Side-chain changes in a minibinder against a Zixibacteria cytoplasmic protein

The starting design was a 72-residue helical minibinder directed at a cytoplasmic protein, or possibly one domain of it, from the unclassified candidate division Zixibacteria. All structures and outcomes described here were computed, and none was measured.

Target sequence: MVVGICTIELHLPESSSLKSKRQILKRIKDRIRNRFNVSLAEVENNDLWQRTTLGVAAVANQGKFVNQVLSQVIEHLHKESGVVVLDYSMELW

Starting binder sequence: SREAVVDGLHRALAAQVANTSDDELRRMLSGMSEAARGYLLSLRRVALGEADDAEASRLFKVWKESQRRAAQ

The predicted pose of the binder on its target:
Amino acid sequence: MVVGICTIELHLPESSSLKSKRQILKRIKDRIRNRFNVSLAEVENNDLWQRTTLGVAAVANQGKFVNQVLSQVIEHLHKESGVVVLDYSMELW
Amino acid sequence: SREAVVDGLHRALAAQVANTSDDELRRMLSGMSEAARGYLLSLRRVALGEADDAEASRLFKVWKESQRRAAQ
């Protein structure tokens, strides 16, 4: 069994408050959870209206499947409206 | 579409850390730092509804600091 960790830096250009950021992030997090077998949380930049950092984890039998599902999360975010992926990193543990 | 089929296969082959037992996670992370294990388990607790994102954020910062020190 292999664990993968992905750290994703996001810009939310349409967010105008911490309240609107929470609403946008709830939608994004729910859609990711519904489509992919990953665990996630907002892990940094919680005080910024238009920035956030998501931490994502997945488990699979092989590292290639972990890499593939985490890459699919990134591709999903590229297609999500109101979100810009600024950077990401992936690690296998 | 082909992309949707590939996404479905990756979903079927991957699991959330919430669905992995504590004992299995601990065995996979034996020999890993306390900080790395703490962060992963915080993501599990958030997924189970047992903690909020603030707990994961705190342990993320502990883990990132431990990585910076290890790289020196």

The binder lay across the target's β-strands. Its first helix and the following loop met target Asn37, Val59, Phe65 and Gln68. Binder Met28, Met32, Ala36, Leu40 and Trp63 covered a hydrophobic patch comprising target Met1, Val3, Ile5 and Trp93. The fourth helix ran along target Ala41 to Glu44, with binder Asp53 forming a salt bridge to target Lys29.

1. In the first round, Ala15Gly weakened predicted binding. Ala15, in the binder's first loop, had made a backbone hydrogen bond with target Val59, whereas glycine held no steady contact, and binder Leu13 also left target Phe65. Glycine can form the same backbone bond, so its flexibility may have loosened the loop.

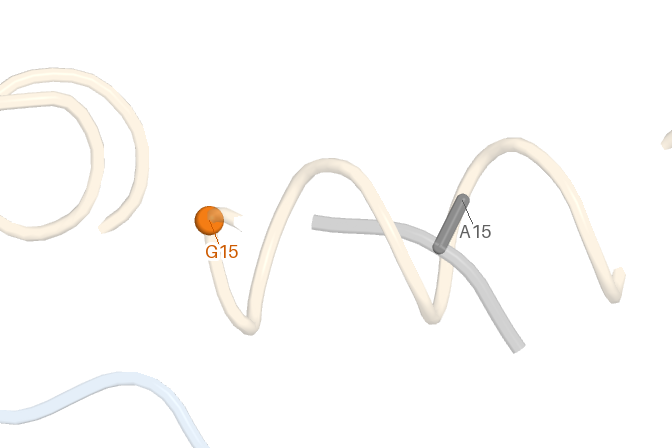
Ala15Gly with the old binder overlaid on the new pose and no target residue near enough to draw; close-ups show old side chains in gray, new ones in orange and target residues in blue. Throughout, dashed lines are the polar contacts of just the one model drawn; the text follows the consensus of the predictions, so the two can differ.

2. Applied to the starting design, His10Arg + Ala36Gln was predicted to be highly detrimental. His10, in the first helix, had hydrogen-bonded to target Gln68 and rested against Val69 and Gln72. Arginine only grazed target Asn61, and the binder shifted. Gln36 retained the contact with target Trp93, making position 10 the likelier, though unproven, cause.

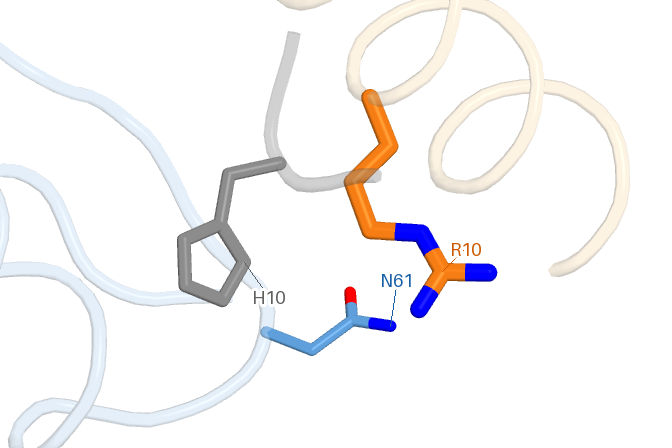
His10Arg near target Asn61, with the old binder overlaid on the new pose.

3. Judged against the best design so far, Arg11Glu + Phe60Tyr left predicted binding about the same and was not kept. Glutamate lost the first-helix arginine's hydrogen bonds to target Asn34 and Asn37, suggesting that they were dispensable. In the fourth helix, tyrosine preserved the aromatic packing against target Thr7, Val43 and Glu44.

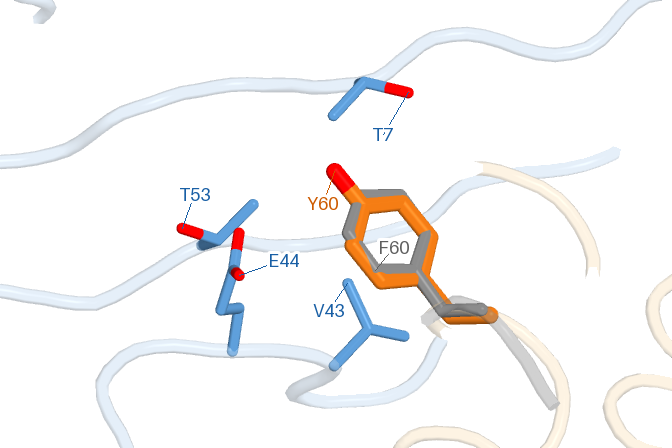
Phe60Tyr with target Thr7, Val43, Glu44 and Thr53.

4. With Asp53Met + Lys61Glu, predicted recognition of the target deteriorated sharply. The variant could not be placed reliably. Methionine could not reproduce the salt bridge from Asp53 to target Lys29, and Glu61 put a negative charge where lysine had lightly touched target Glu44. Either fourth-helix change could have been responsible.

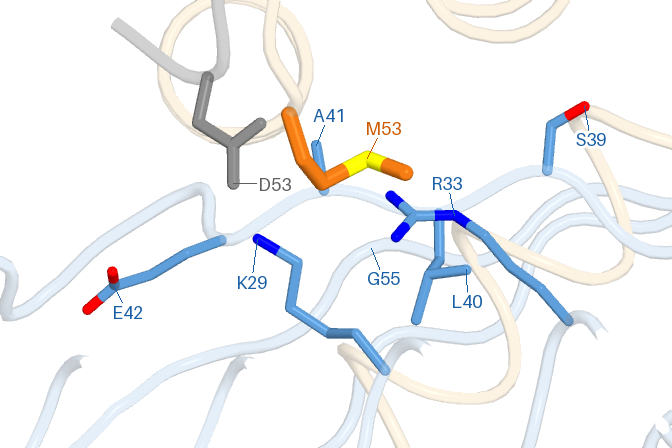
Asp53Met, overlaid on the earlier pose, with target Lys29, Arg33, Ala41 and Glu42.

5. The effect of Met32Tyr + Ala36Gly was to weaken predicted binding greatly. Both original residues, in the second loop and third helix respectively, had lain against target Trp93, and no dependable pose remained. A rigid ring may have fitted less well than flexible methionine, while glycine removed a methyl group and tends to destabilize helices.

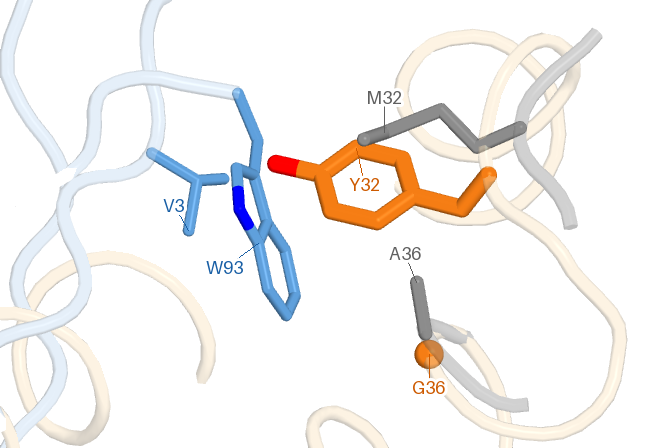
Met32Tyr + Ala36Gly, overlaid on the earlier pose, with target Val3 and Trp93.

6. In this binder, Leu43Thr + Val46Tyr was predicted to be very harmful. These third-helix positions had made only slight contact with the target's strands around Leu40 and Ala41, yet the variant had no convincing placement. Threonine is shorter, more polar and less suited to helices than leucine, and tyrosine may have been too bulky.

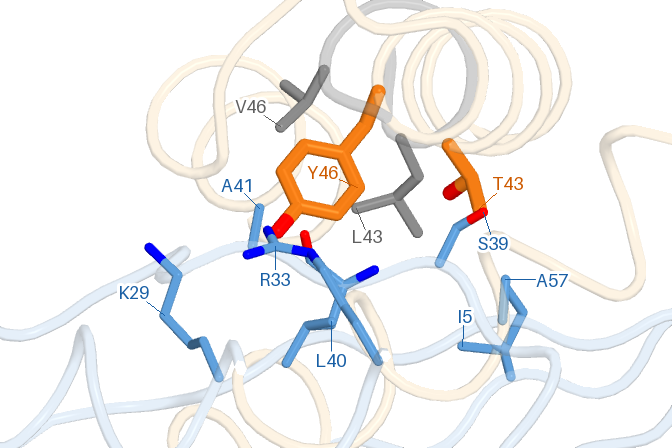
Leu43Thr + Val46Tyr, overlaid on the earlier pose, with target Ile5, Leu40, Ala41 and Ala57.

7. Relative to the best design so far, Leu13His + Ala15Asn improved predicted binding, and both changes were carried forward. His13 still lay against target Phe65, and Asn15 retained the backbone bond to target Val59. Binder Gln16 gained contact with target Ser39, while binder Arg11 lost its bond to target Asn37. These small rearrangements did not clearly explain the gain.

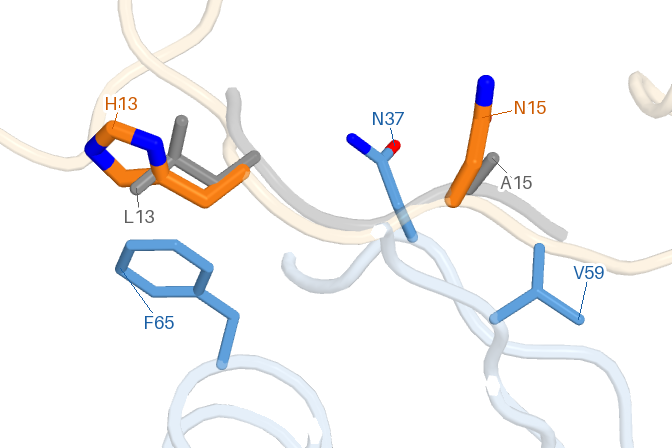
Leu13His + Ala15Asn with target Asn37, Val59 and Phe65.

8. When Tyr39Met was made, predicted recognition continued essentially unaltered, and tyrosine was retained. In the third helix, methionine only brushed target Ile5 and Val43, whereas the ring had rested on Val43. Binder Leu40 gained contact with target Ile5, and binder Leu43 with target Leu40 and Gly55, which may have compensated.

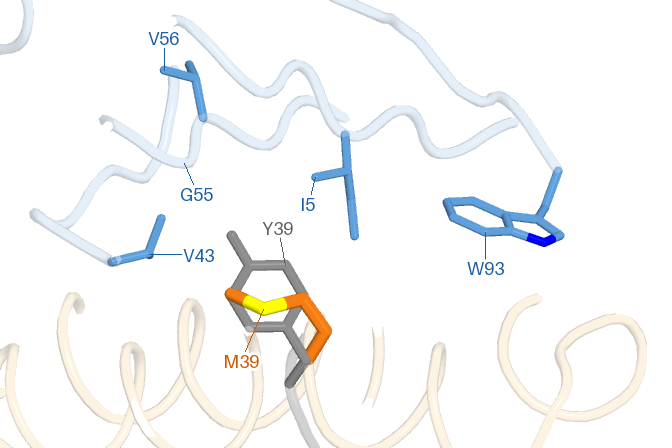
Tyr39Met with target Ile5, Val43, Gly55, Val56 and Trp93.

9. What Gln16Glu + Ala36Tyr did to predicted binding was weaken it severely. Gln16, in the first loop, had bonded to the backbone of target Asn37 and touched Val38 and Ser39. No trustworthy pose was obtained, perhaps because glutamate brought an unpaired charge there, or because tyrosine crowded target Trp93.

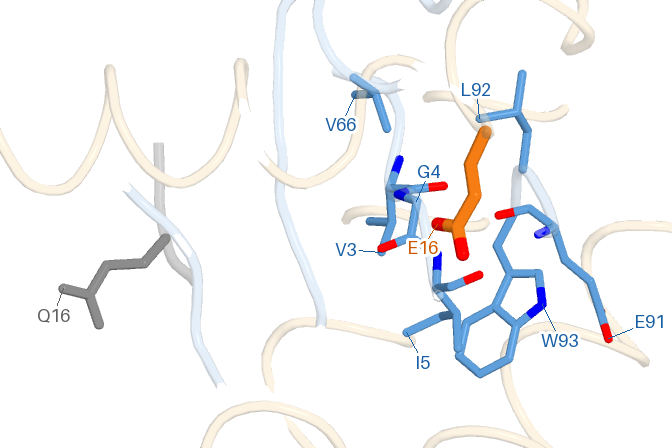
Gln16Glu, overlaid on the earlier pose, with target residues including Val3, Ile5, Glu91 and Trp93.

10. The pair Ala18Pro + Tyr39Lys was predicted to be strongly detrimental. Ala18 had been at the fringe of target Ser39 and Tyr39 against target Val43, and the variant's position was uncertain. Since methionine had been tolerated at 39, the trouble plausibly lay in lysine's charge on a nonpolar surface, or in proline constraining the first loop.

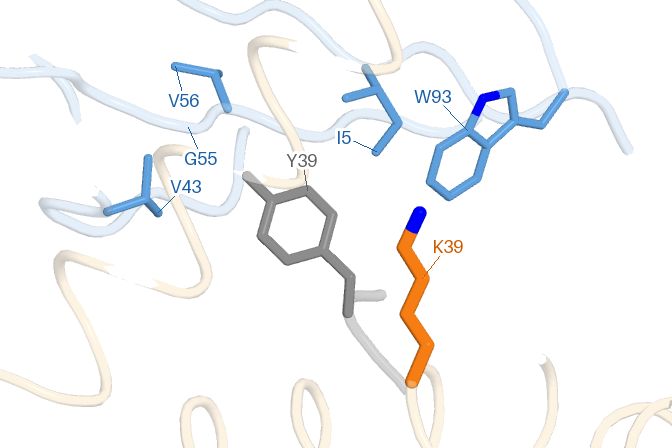
Tyr39Lys, overlaid on the earlier pose, with target Ile5, Val43, Gly55 and Trp93.

11. Compared with the best design so far, Met32Val + Ala36Gly gave greatly diminished predicted binding. Met32 had spanned target Val3 and Trp93, a reach that valine probably lacked, and no reliable pose emerged. Because Ala36Gly was also present in round 5, neither round established that methionine itself was required.

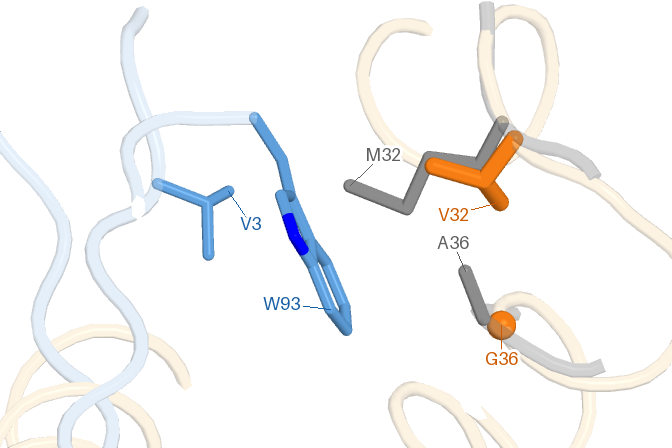
Met32Val + Ala36Gly, overlaid on the earlier pose, with target Val3 and Trp93.

12. Once Ala36Lys + Leu59Arg was introduced, predicted recognition improved, and both changes were kept. Lys36 maintained the contact with target Trp93, and lysine can lay its aliphatic stem and charged tip against an indole ring. Position 59, in the fourth helix, had no steady target contact before or after, although an indirect benefit from arginine could not be excluded.

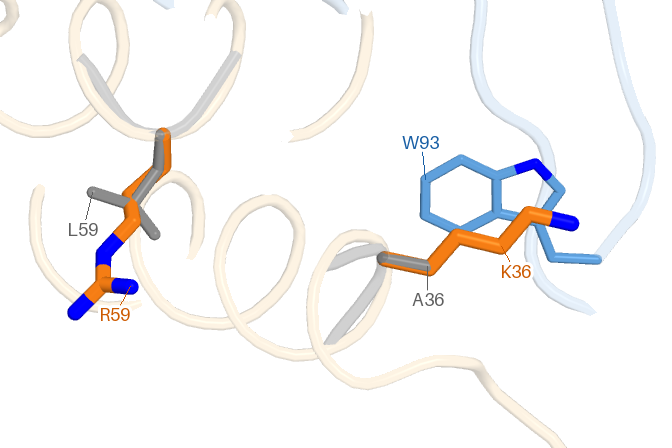
Ala36Lys + Leu59Arg with target Trp93.

13. The single change Glu24Arg weakened predicted binding drastically. Glu24, in the second helix, had rested against target Met1, and the variant could not be positioned with confidence. Reversing the charge may have replaced attraction to the target's amino terminus with repulsion, an explanation that depends on the chain really beginning there.

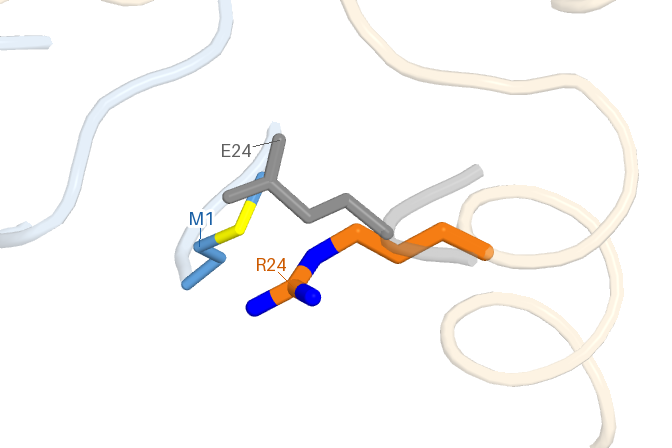
Glu24Arg with target Met1.

14. Applied together, Asn15Phe + Thr20Leu was predicted to be roughly neutral and was not adopted. Phe15 kept the backbone bond to target Val59 and added packing against Val59 and Ala60, while Leu20 turned a marginal touch into contact with target Met1 and Val59. Binder Gln16, however, lost hydrogen bonds to target Asn37 and Ser39, possibly cancelling the loop's hydrophobic gains.

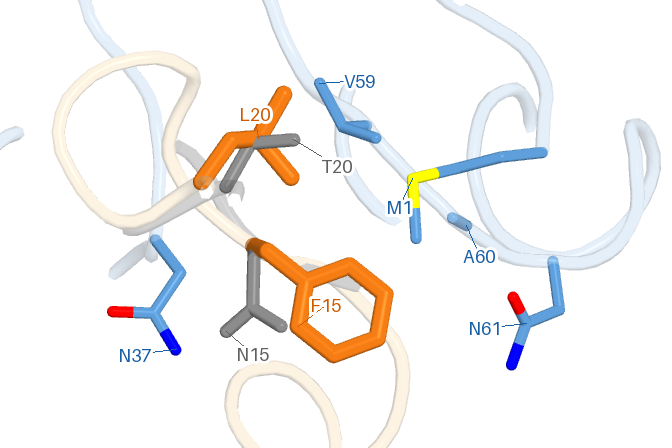
Asn15Phe + Thr20Leu with target Met1, Asn37, Val59, Ala60 and Asn61.

15. Set against the best design so far, Arg44Leu conferred improved predicted binding and was carried forward. The third-helix arginine had made no steady target contact, and leucine only skimmed target Ser39. The benefit therefore seemed indirect, arising as the first loop rearranged. Binder His13 gained a hydrogen bond to target Ser39 and packing against Val38 and Val59, while binder Asn15 and Gln16 gave up their backbone-to-backbone bonds.

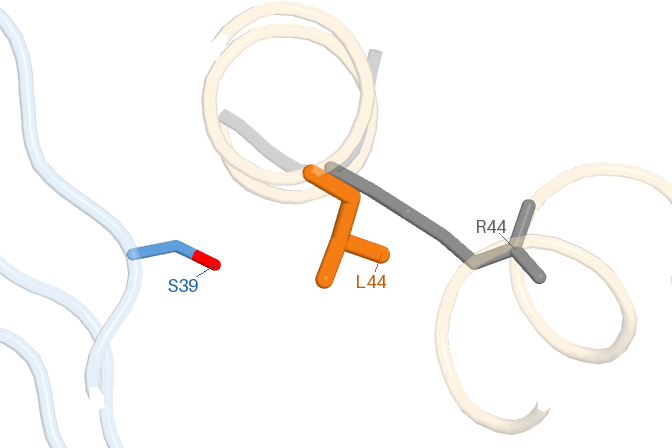
Arg44Leu with target Ser39.

16. With Lys36Leu + Leu43Pro in place, predicted recognition deteriorated markedly. Leu36 still touched target Trp93, and Pro43 met target Ile5, Ser39, Leu40 and Ala57 where leucine had rested on Gly55. Elsewhere, binder Ala47 lost target Ser39 and binder Asp53 lost target Ala41. Proline may have distorted the third helix despite its new contacts, although removing Lys36 could also have contributed.

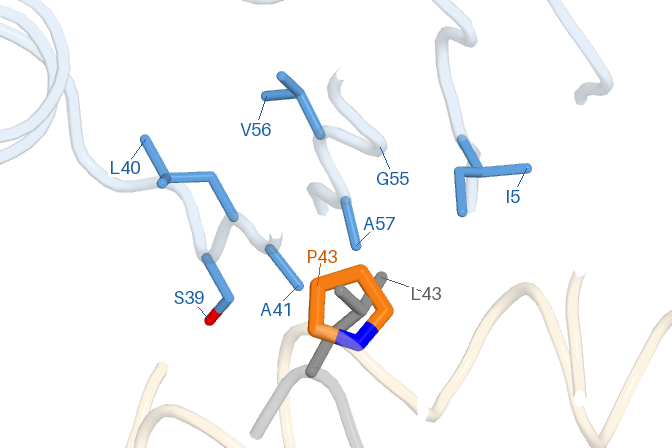
Leu43Pro with target Ile5, Ser39, Leu40, Gly55 and Ala57.

17. What Leu43His + Ser57Asp did to predicted binding was reduce it steeply, leaving no credible pose. Histidine put a polar ring where leucine had covered target Gly55. In the fourth helix, Ser57 had hydrogen-bonded to the backbone of target Val43, and aspartate, normally unable to donate a hydrogen bond, also brought negative charge to a strand bearing Glu42 and Glu44.

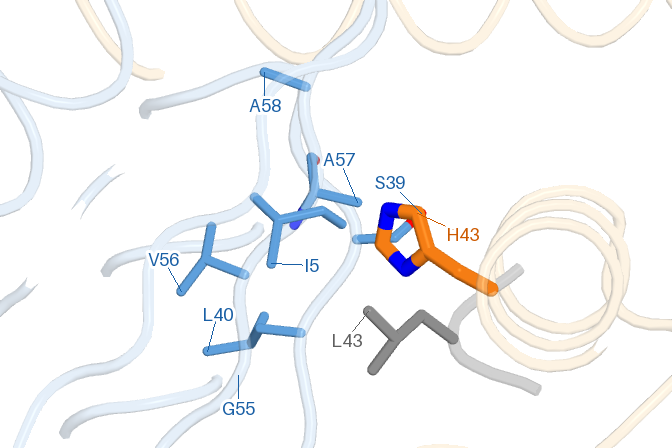
Leu43His, overlaid on the earlier pose, with target Ile5, Leu40, Gly55 and Ala57.

18. For this binder, Val46Trp + Asp53Met was predicted to be highly unfavorable. Val46 had fitted against target Ala41, where tryptophan probably lacked room, and methionine again removed the charge that paired with target Lys29. The variant had no well-defined pose, and the two effects could not be separated.

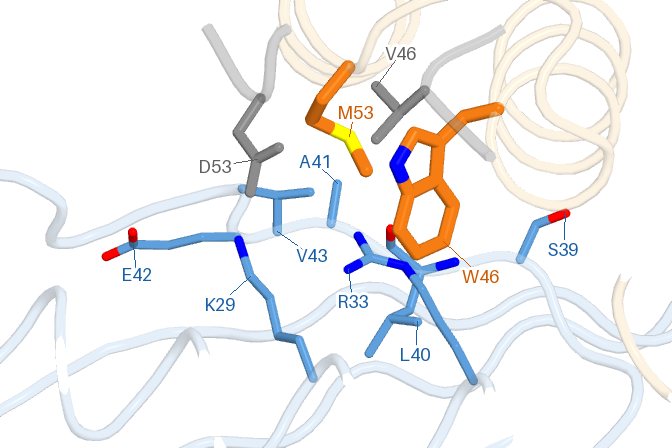
Val46Trp + Asp53Met, overlaid on the earlier pose, with target Lys29, Arg33, Ala41 and Glu42.

The best design overall was that of round 15, carrying Leu13His + Ala15Asn + Ala36Lys + Arg44Leu + Leu59Arg. It was predicted to bind far better than the starting design, with a confidently modelled interface.

Final binder sequence: SREAVVDGLHRAHANQVANTSDDELRRMLSGMSEAKRGYLLSLLRVALGEADDAEASRRFKVWKESQRRAAQ

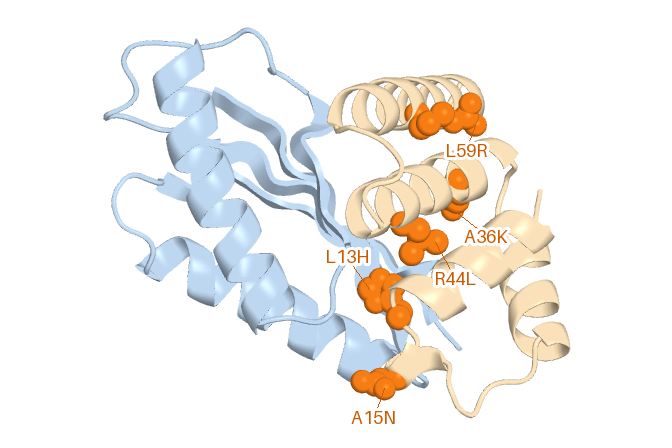
The final complex, with the target in pale blue, the binder in pale orange and side chains differing from the start as orange spheres.

Taken together, the predictions favored a binder that covered the target's exposed strands with nonpolar side chains. Binder Met28, Met32, Leu40 and Trp63 lay over target Val3, Ile5 and Trp93, with lysine at 36 also against Trp93. Target Val43 accepted tyrosine or methionine at binder position 39 and either phenylalanine or tyrosine at 60. Leucine at 43 and valine at 46 suited the small target residues Gly55 and Ala41.

Around this surface, the favored design placed Asp53 at target Lys29, Ser57 at the backbone of target Val43, Gln67 at target Glu91 and Glu24 at target Met1. Its first loop used His13 and Gln16 to hydrogen-bond with target Asn37 and pack against Val59, apparently helped by leucine at binder position 44.

The predictions argued most directly against glycine at binder position 15 and arginine at 24. On the less certain evidence of paired changes, they also disfavored glycine at 36, lysine at 39, polar residues or proline at 43, large rings at 46, and loss of the acid at 53 or the hydroxyl at 57.